# Antibody contacts with a helix-turn-helix transcriptional regulator

The target, a helix-turn-helix transcriptional regulator: MHHEPLSPARVRARRQQIANQIRAARIHANLTQERVALGAGIGLDSYNRIEQGHASPKLDTLICIADALGVPLSDLMREERPPLPREAQGPPSDPPGP

The starting antibody Fv: VH: QVQLQESGPGLVKPSETLSLTCTVSGFSVSSKSWHWVRQAPGKGLEWLGVIGPNGHTNYNTPFTSRLTISVDTSKNQFSLKLSSVTAADTAVYYCARNYDMFLDHWGQGTLVTVSS VL: EIVLTQSPDFQSVTPKEKVTITCRASQSVYGNLHWYQQKPDQSPKLLISHATELVSGIPSRFSGSGSGTDFTLTINSLEAEDAATYYCQQDMSQPWTFGQGTKLEIK

In silico complex, binder last:
């Protein structure tokens, strides 16, 4: 049986999912990036990079962010579940057709 | 589709409370954050405040003692009360939905005039 | 509080011209900057989110650029229907703030 090691692309994809969960939790809590960074005791530039998926925060940093967001760390770390049906609402990033 | 509609009195006397309601249709008020923004005649947009799905509010600094934003989930509405109004509070008032920290749907706006 | 300063306040423009509107933030907002269009007697309409992302339904002649403190909205070939006031808005810090507006009129 052949066993392939995990690829860096999978790690980057997972990091982006965690960053998206952080952003979603922040928006749900009605918090600005500035407020979360302050509450987590990290620089705003560092927080912005984490939320964009451009940084790999340490575990302690993630714990502080979860506390600032008021959610369990496990909510931020969950692996992607099968997508639920969602209404198409809000602006997408792409231009419309004709 | 998501629609927002402001309602309330168009004329309010000085020192009284301005009270507006935003009725949301096509979307649940309990699943997003909701904002109030106003625009004095001939002027720009001024952010007033927001209420989130958890019920927490944040108000612009000049309004912290006078502004209350609340949600009525049974009517799918959210509301604004601004106490102790003056002529400076005359404006078009908009309700708006927060999508991803921007306002993707706006009501049509309602003019409120503060006058004796 | 983060102040957003737009330039110009007013511009009279000819159809088919390229129009550039700027928004400068008093401190970095990173990419947390959005653009709205408000036509006369209408509510604002979102054009661009997160500095550069064109909203679905908005014509491709609109584009946004910039990050940090300096942002630009560009209308590549102006149409008569683009006569409106344009606002930038930041969400990096509360209170949320808007620029003072840039009014475009057609000559």
């Amino acid at each position: 049986m052949h066993h392939e090691p995990l690829s860096p692309a999978r790690v980057r994809a997972r990091r982006q999912q965690i960053a998206n969960q952080i952003r979603a939790a922040r928006i749900h809590a009605n918090l600005t990036q500035e407020r979360v960074a302050l509450g987590a005791g990290i620089g705003l530039d560092s927080y912005n990079r984490i939320e964009q998926g451009h940084a790999s925060p340490k575990l302690d940093t993630l714990i502080c962010i979860a506390d600032a967001l008021g959610v369990p760390l496990s909510d931020l770390m969950r692996e992607e579940r099968p997508p639920l049906p969602r209404e198409a609402q809000g602006p997408p990033s792409d231009p419309p057709g004709p | 589709q998501v629609q927002l509609q402001e309602s309330g009195p168009g004329l309010v006397k000085p020192s009284e409370t301005l009270s507006l309601t935003c009725t949301v249709s096509g979307f649940s008020v309990s699943s997003k954050s909701w904002h109030w923004v106003r625009q004095a005649p001939g002027k720009g947009l001024e952010w007033l405040g927001v209420i989130g799905p958890n019920g927490h509010t944040n108000y612009n600094t000049p309004f912290t003692s006078r502004l209350t934003i609340s949600v009525d989930t049974s009517k799918n509405q959210f509301s604004l009360k601004l106490s102790s109004v003056t002529a400076a509070d005359t404006a078009v008032y908009y309700c708006a939905r927060n999508y991803d920290m921007f306002l993707d749907h706006w009501g049509q706006g309602t003019l409120v005039t503060v006058s004796s | 509080e983060i102040v957003l300063t737009q330039s110009p306040d007013f511009q009279s423009v000819t159809p088919k011209e390229k129009v550039t509107i700027t928004c400068r933030a008093s401190q970095s907002v990173y990419g947390n900057l959005h653009w709205y269009q408000q036509k006369p007697d209408q509510s604002p309409k979102l054009l661009i989110s997160h500095a550069t992302e064109l909203v679905s339904g908005i014509p491709s002649r609109f584009s946004g650029s910039g990050s940090g403190t300096d942002f630009t909205l560009t209308i590549n070939s102006l149409e008569a229907e683009d006569a409106a006031t344009y606002y930038c808005q930041q969400d990096m810090s509360q209170p949320w703030t808007f620029g003072q507006g840039t009014k475009l009129e057609i000559k």

Numbering runs sequentially along each chain. The site includes target Arg23, Ile27, Gln33, Glu34, Leu44, Asp45 and Asn48 on helices, and Asn30 and Thr32 in a loop. The starting antibody also touches the target's proline-rich tail, from Gln89 to Ser93.

Every structure and binding outcome here is computed rather than measured. Each step alters the baseline, the best design so far, and is compared with it.

## Heavy-chain CDR-H2 and the charged contacts

Step 1 puts heavy-chain V50L and P53T in the binder: likely a far poorer binder than the baseline. In CDR-H2, Val50 only grazes target Asn30, and Pro53 target His28. The variant has no reliable placement on the target. Added bulk or lost proline rigidity may matter, but such faint contacts explain little.

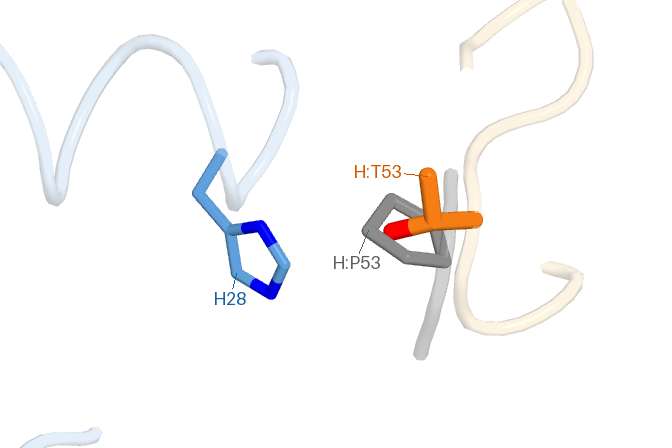
Heavy-chain P53T beside target His28, with the old side chain gray, the new one orange and the target blue. Throughout, dashed lines are the polar contacts of just the one model drawn; the text goes by what most predictions agree on, which may be fewer bonds.

When you introduce heavy-chain D100N and light-chain E53R in step 2, predicted affinity falls steeply. Asp100 in CDR-H3 forms a salt bridge with target Arg23 and rests against Ile27, while Glu53 in CDR-L2 meets target Ser93. No dependable complex emerges. Neutral asparagine cannot keep the salt bridge, a plausible cause, although the light-chain charge reversal may contribute.

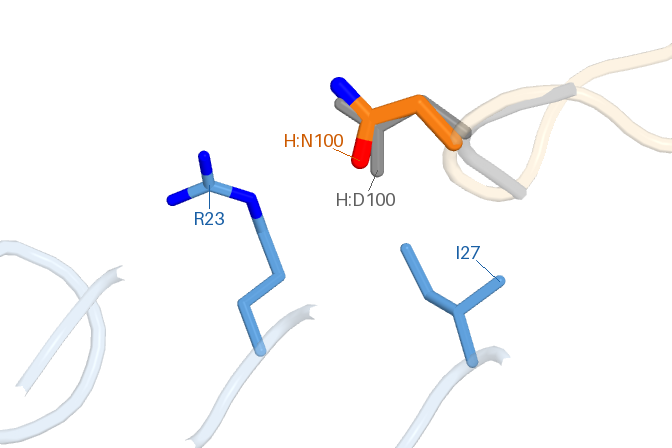
Heavy-chain D100N, overlaid on the baseline pose, with target Arg23 and Ile27.

## The light chain around target Gln33 and Glu34

In step 3's light-chain D91S and M92F variant, modelled recognition is much poorer. Within CDR-L3, Asp91 skims target Thr32, while Met92 touches target Leu44 and hydrogen-bonds to Glu34, backbone to backbone. The variant's placement is uncertain. A rigid ring may fit badly here, but its effect cannot be separated from losing the aspartate.

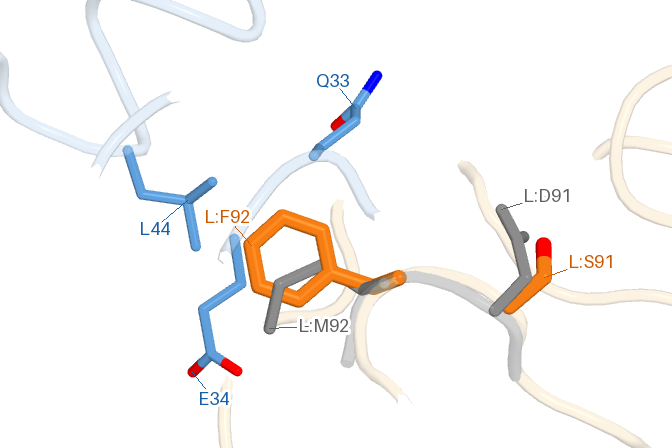
Light-chain D91S and M92F, overlaid on the baseline pose, with target Gln33, Glu34 and Leu44.

Step 4 makes light-chain N32R: likely a much weaker binder. Asn32 in CDR-L1 hydrogen-bonds to target Gln33, whereas the arginine variant finds no convincing fit. A long, positive side chain is probably hard to accommodate here.

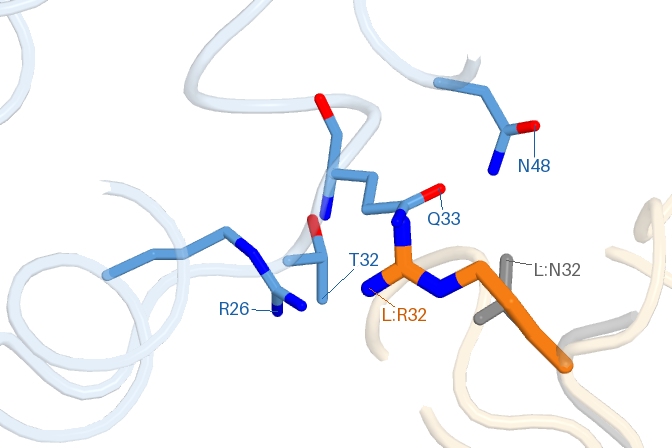
Light-chain N32R, overlaid on the baseline pose, with target Arg26, Thr32, Gln33 and Asn48.

## The target's tail and the Leu44 patch

When you make heavy-chain D104S in step 5, computed affinity drops sharply. Asp104 in CDR-H3 lies against target Pro91, and with serine the complex is poorly defined. Proline offers no charged partner, so this contact hardly explains the loss. The aspartate may instead support its own loop.

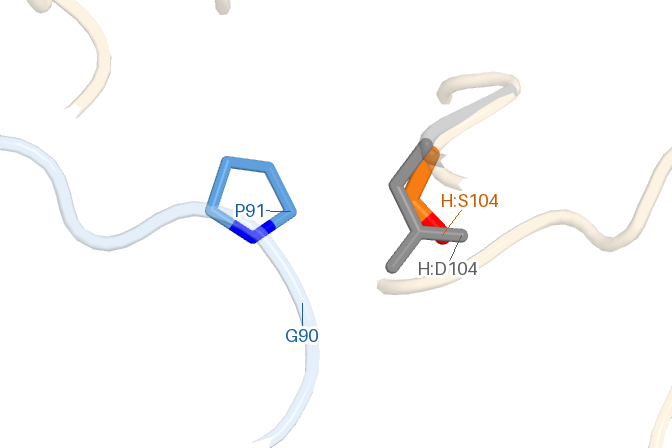
Heavy-chain D104S, overlaid on the baseline pose, with target Gly90 and Pro91.

In step 6's light-chain Y30H variant, predicted recognition is far poorer. Tyr30 in CDR-L1 covers target Leu44, Asp45 and Asn48 and hydrogen-bonds to the Asp45 backbone. Histidine yields no trustworthy arrangement, perhaps because its smaller ring lacks tyrosine's surface and reach.

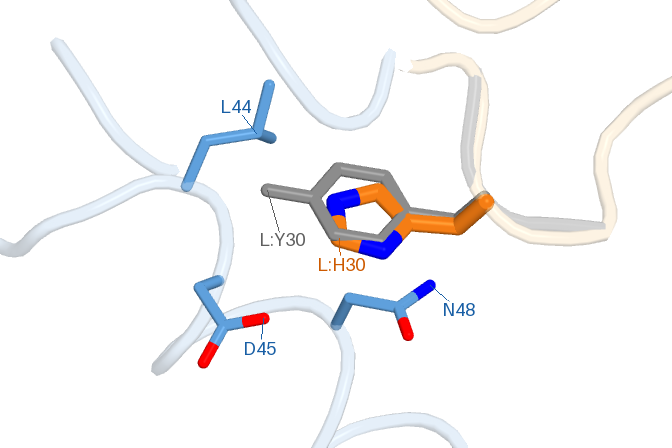
Light-chain Y30H, overlaid on the baseline pose, with target Leu44, Asp45 and Asn48.

Step 7 pairs heavy-chain D104R with light-chain S56D: likely a far worse binder. The original residues touch target Pro91 and Pro92, respectively, and their replacements cannot be placed reliably. Step 5 makes the loss of heavy-chain Asp104 the stronger suspect. The starting design remains the baseline.

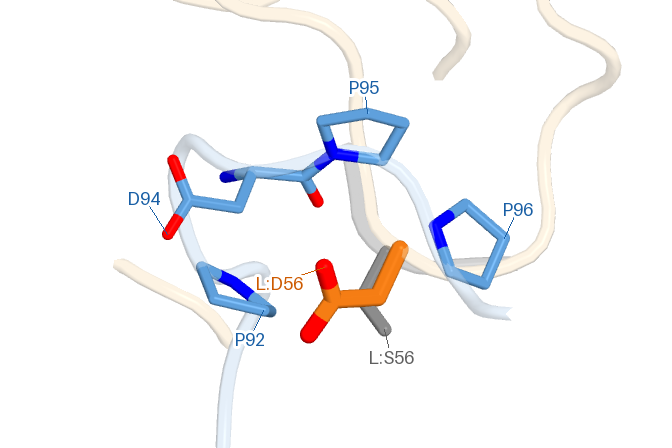
Light-chain S56D, overlaid on the baseline pose, with target Pro92, Asp94, Pro95 and Pro96.

## CDR-L3 and CDR-H3

When you put light-chain Q94H into the binder in step 8, predicted affinity rises. Histidine keeps glutamine's contact with target Thr32, but the pose shifts. Light-chain Met92 now also leans on target Glu34, while light-chain Ser93 loses its hydrogen bond to that residue. The ring may seat CDR-L3 better overall. Q94H joins the baseline.

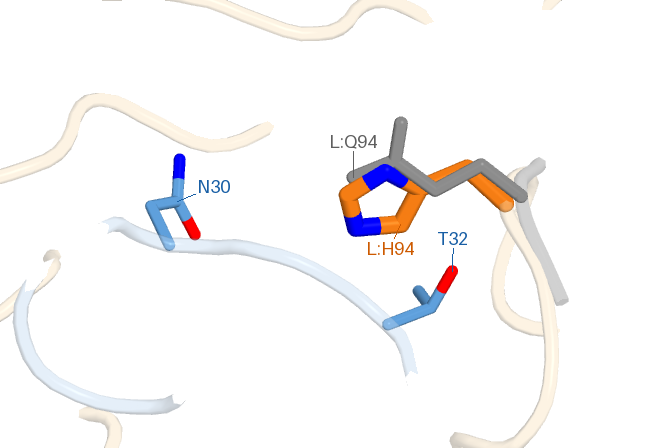
Light-chain Q94H with target Asn30 and Thr32.

In step 9's light-chain M92Q and S93R variant, computed recognition is much worse. Both original residues touch target Glu34, and the methionine also reaches target Leu44. Although arginine could in principle pair with glutamate, no credible complex results. Polar glutamine may suit the leucine poorly, or arginine may be too large.

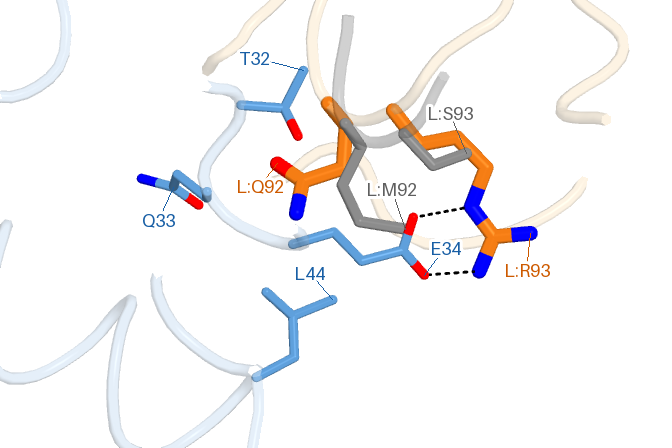
Light-chain M92Q and S93R with target Thr32, Gln33, Glu34 and Leu44.

Step 10 combines heavy-chain Y99L and light-chain S56D: likely on par with the baseline. Tyr99 in CDR-H3 rests against target Pro91 and Pro92, whereas leucine makes no lasting contact. Neither serine nor aspartate at light-chain 56 now holds the target. The pose shifts, and light-chain Met92 loses its packing against target Glu34. These contacts appear dispensable here, and neither change is kept.

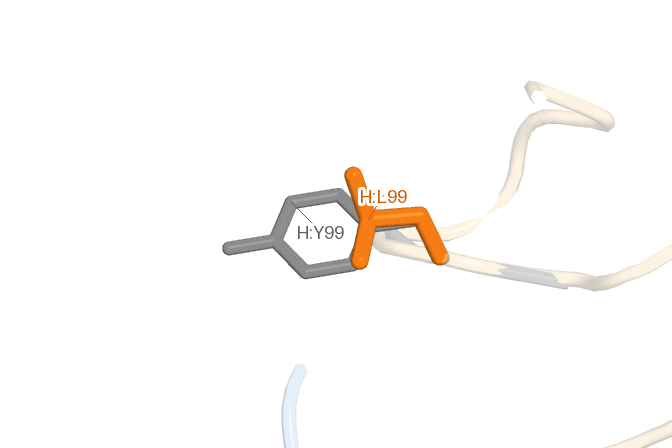
Heavy-chain Y99L, with the baseline overlaid on the new pose and no target residue near enough to draw.

When you make heavy-chain M101L in step 11, expected affinity falls a long way. Met101 in CDR-H3 sits against target Ile27, and the leucine variant has no well-defined position. Both residues are hydrophobic, so methionine's flexible, unbranched shape is probably what counts.

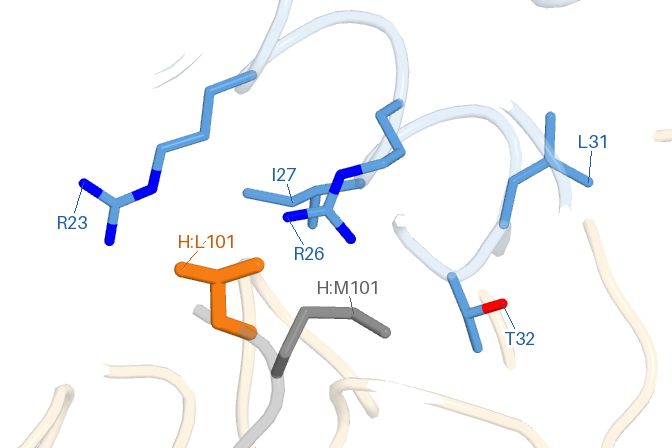
Heavy-chain M101L with target Arg23, Arg26, Ile27, Leu31 and Thr32.

In step 12's light-chain M92L variant, modelled recognition is better. Leucine keeps the contact with target Leu44 and the backbone bond to Glu34. As the pose shifts, it packs against target Gln33 instead of Glu34 and adds a backbone hydrogen bond to Thr32. Its compact branch may settle the loop more snugly. Compare step 11: the same substitution has opposite effects in different surroundings. M92L is carried forward.

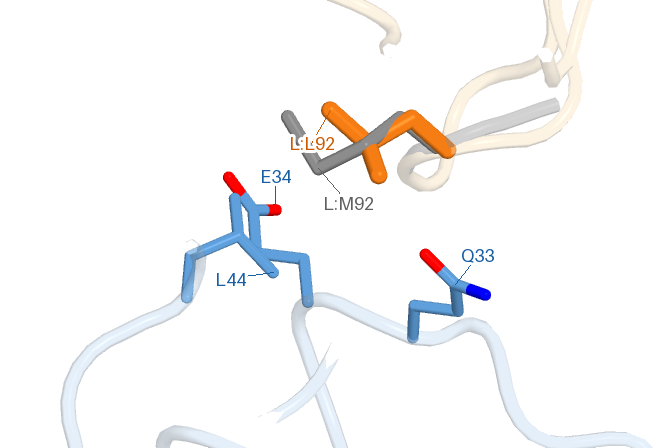
Light-chain M92L with target Gln33, Glu34 and Leu44.

Step 13 introduces light-chain Q27H and L92V: likely a poorer binder than the baseline. Gln27 in CDR-L1 only brushes target Glu34, and histidine has no persistent contact. Valine keeps the backbone bond to target Glu34 but loses Thr32, Gln33 and Leu44. Light-chain Asn32 also loses its bond to target Gln33. Valine seems too short, though this pair does not isolate it.

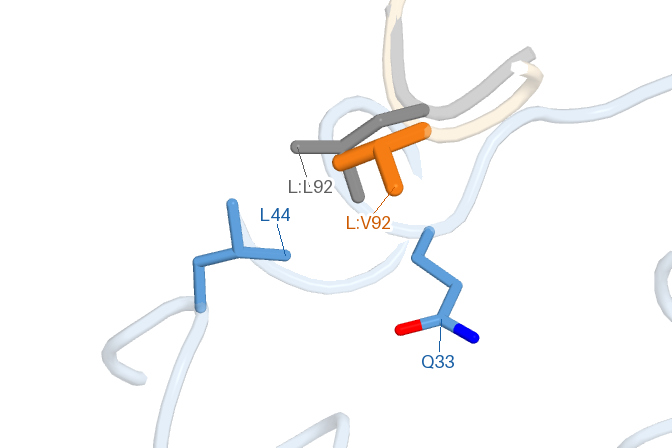
Light-chain L92V with target Gln33 and Leu44.

## CDR-H3 with CDR-L2 and CDR-L1

When you combine heavy-chain Y99L and light-chain L54H in step 14, predicted affinity holds. By now the tyrosine only skims target Ile27 and Pro91, and its replacement makes no stable contact. Light-chain 54, in CDR-L2, engages the target with neither side chain. Both positions look peripheral, and the baseline stands.

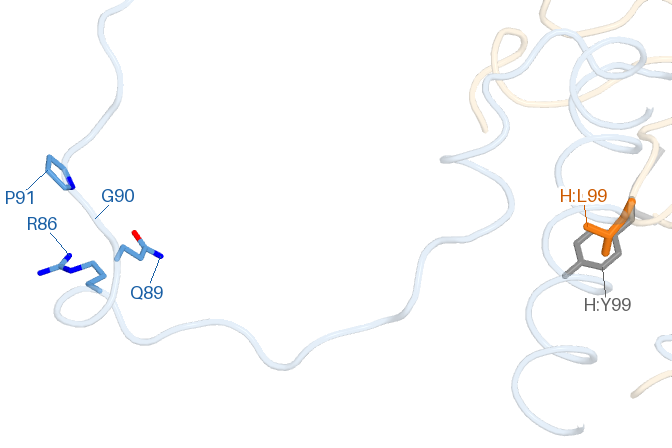
Heavy-chain Y99L with target Arg86, Gln89, Gly90 and Pro91.

In step 15's heavy-chain M101I and F102Y variant, computed recognition is far poorer. Met101 now touches target Ile27 and Thr32, while its CDR-H3 neighbour Phe102 has no regular target partner. The variant cannot be positioned with confidence. As in step 11, a branched replacement for methionine is the likely difficulty.

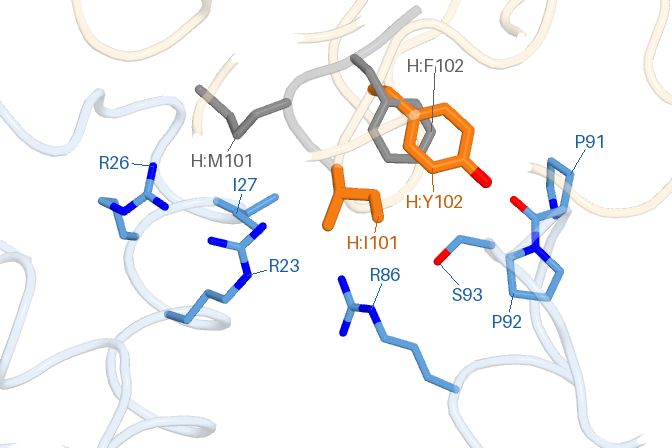
Heavy-chain M101I and F102Y, overlaid on the baseline pose, with target residues including Arg23, Ile27 and Pro91.

Step 16 pairs heavy-chain F102Y with light-chain N32L: likely a better binder than the baseline. Neither ring at heavy-chain 102 makes sustained target contact. The leucine replaces a hydrogen bond to target Gln33 with packing, plausibly against glutamine's methylene groups. The pose shifts, and heavy-chain His56 gains a backbone hydrogen bond to target Asn30. Both changes are kept, and neither can take sole credit. Tolerance of F102Y here further implicates M101I in step 15.

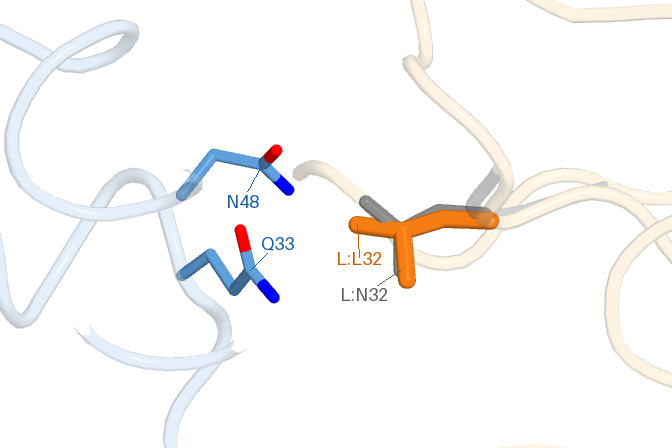
Light-chain N32L with target Gln33 and Asn48.

## The whole interface

The best design carries heavy-chain F102Y and light-chain N32L, M92L and Q94H. It is predicted to bind far better than the start, through a confidently modelled interface.

Its sequence: VH: QVQLQESGPGLVKPSETLSLTCTVSGFSVSSKSWHWVRQAPGKGLEWLGVIGPNGHTNYNTPFTSRLTISVDTSKNQFSLKLSSVTAADTAVYYCARNYDMYLDHWGQGTLVTVSS VL: EIVLTQSPDFQSVTPKEKVTITCRASQSVYGLLHWYQQKPDQSPKLLISHATELVSGIPSRFSGSGSGTDFTLTINSLEAEDAATYYCQQDLSHPWTFGQGTKLEIK

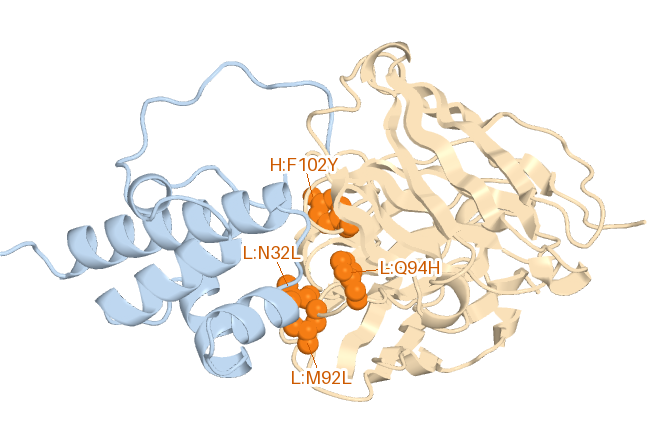
The final complex, with the target pale blue, the binder pale orange and side chains that differ from the start as orange spheres.

The predictions favor a binder centred on the target's helices and the Asn30–Thr32 loop, with no steady hold on the tail. On the heavy chain, they favor acidic Asp100 opposite target Arg23 and flexible Met101 against target Ile27 and Thr32. Heavy-chain Val50, Pro53 and His56 complete this side at target His28 and Asn30.

On the light chain, they favor the broad ring of Tyr30 over target Leu44, Asp45 and Asn48, and His94 against target Thr32. Light-chain Leu92 supplies hydrophobic reach to target Leu44 while its backbone bonds to Thr32 and Glu34. Small light-chain Ser93 sits against target Glu34, and light-chain Leu32, tested only alongside heavy-chain F102Y, meets target Gln33.

The predictions argue against branching at heavy-chain 101, replacing heavy-chain Asp104, histidine at light-chain 30 and arginine at light-chain 32. Less certainly, because the evidence comes from paired changes, they discourage neutralizing heavy-chain Asp100, altering heavy-chain Val50 and Pro53, and placing a short, polar or aromatic side chain at light-chain 92.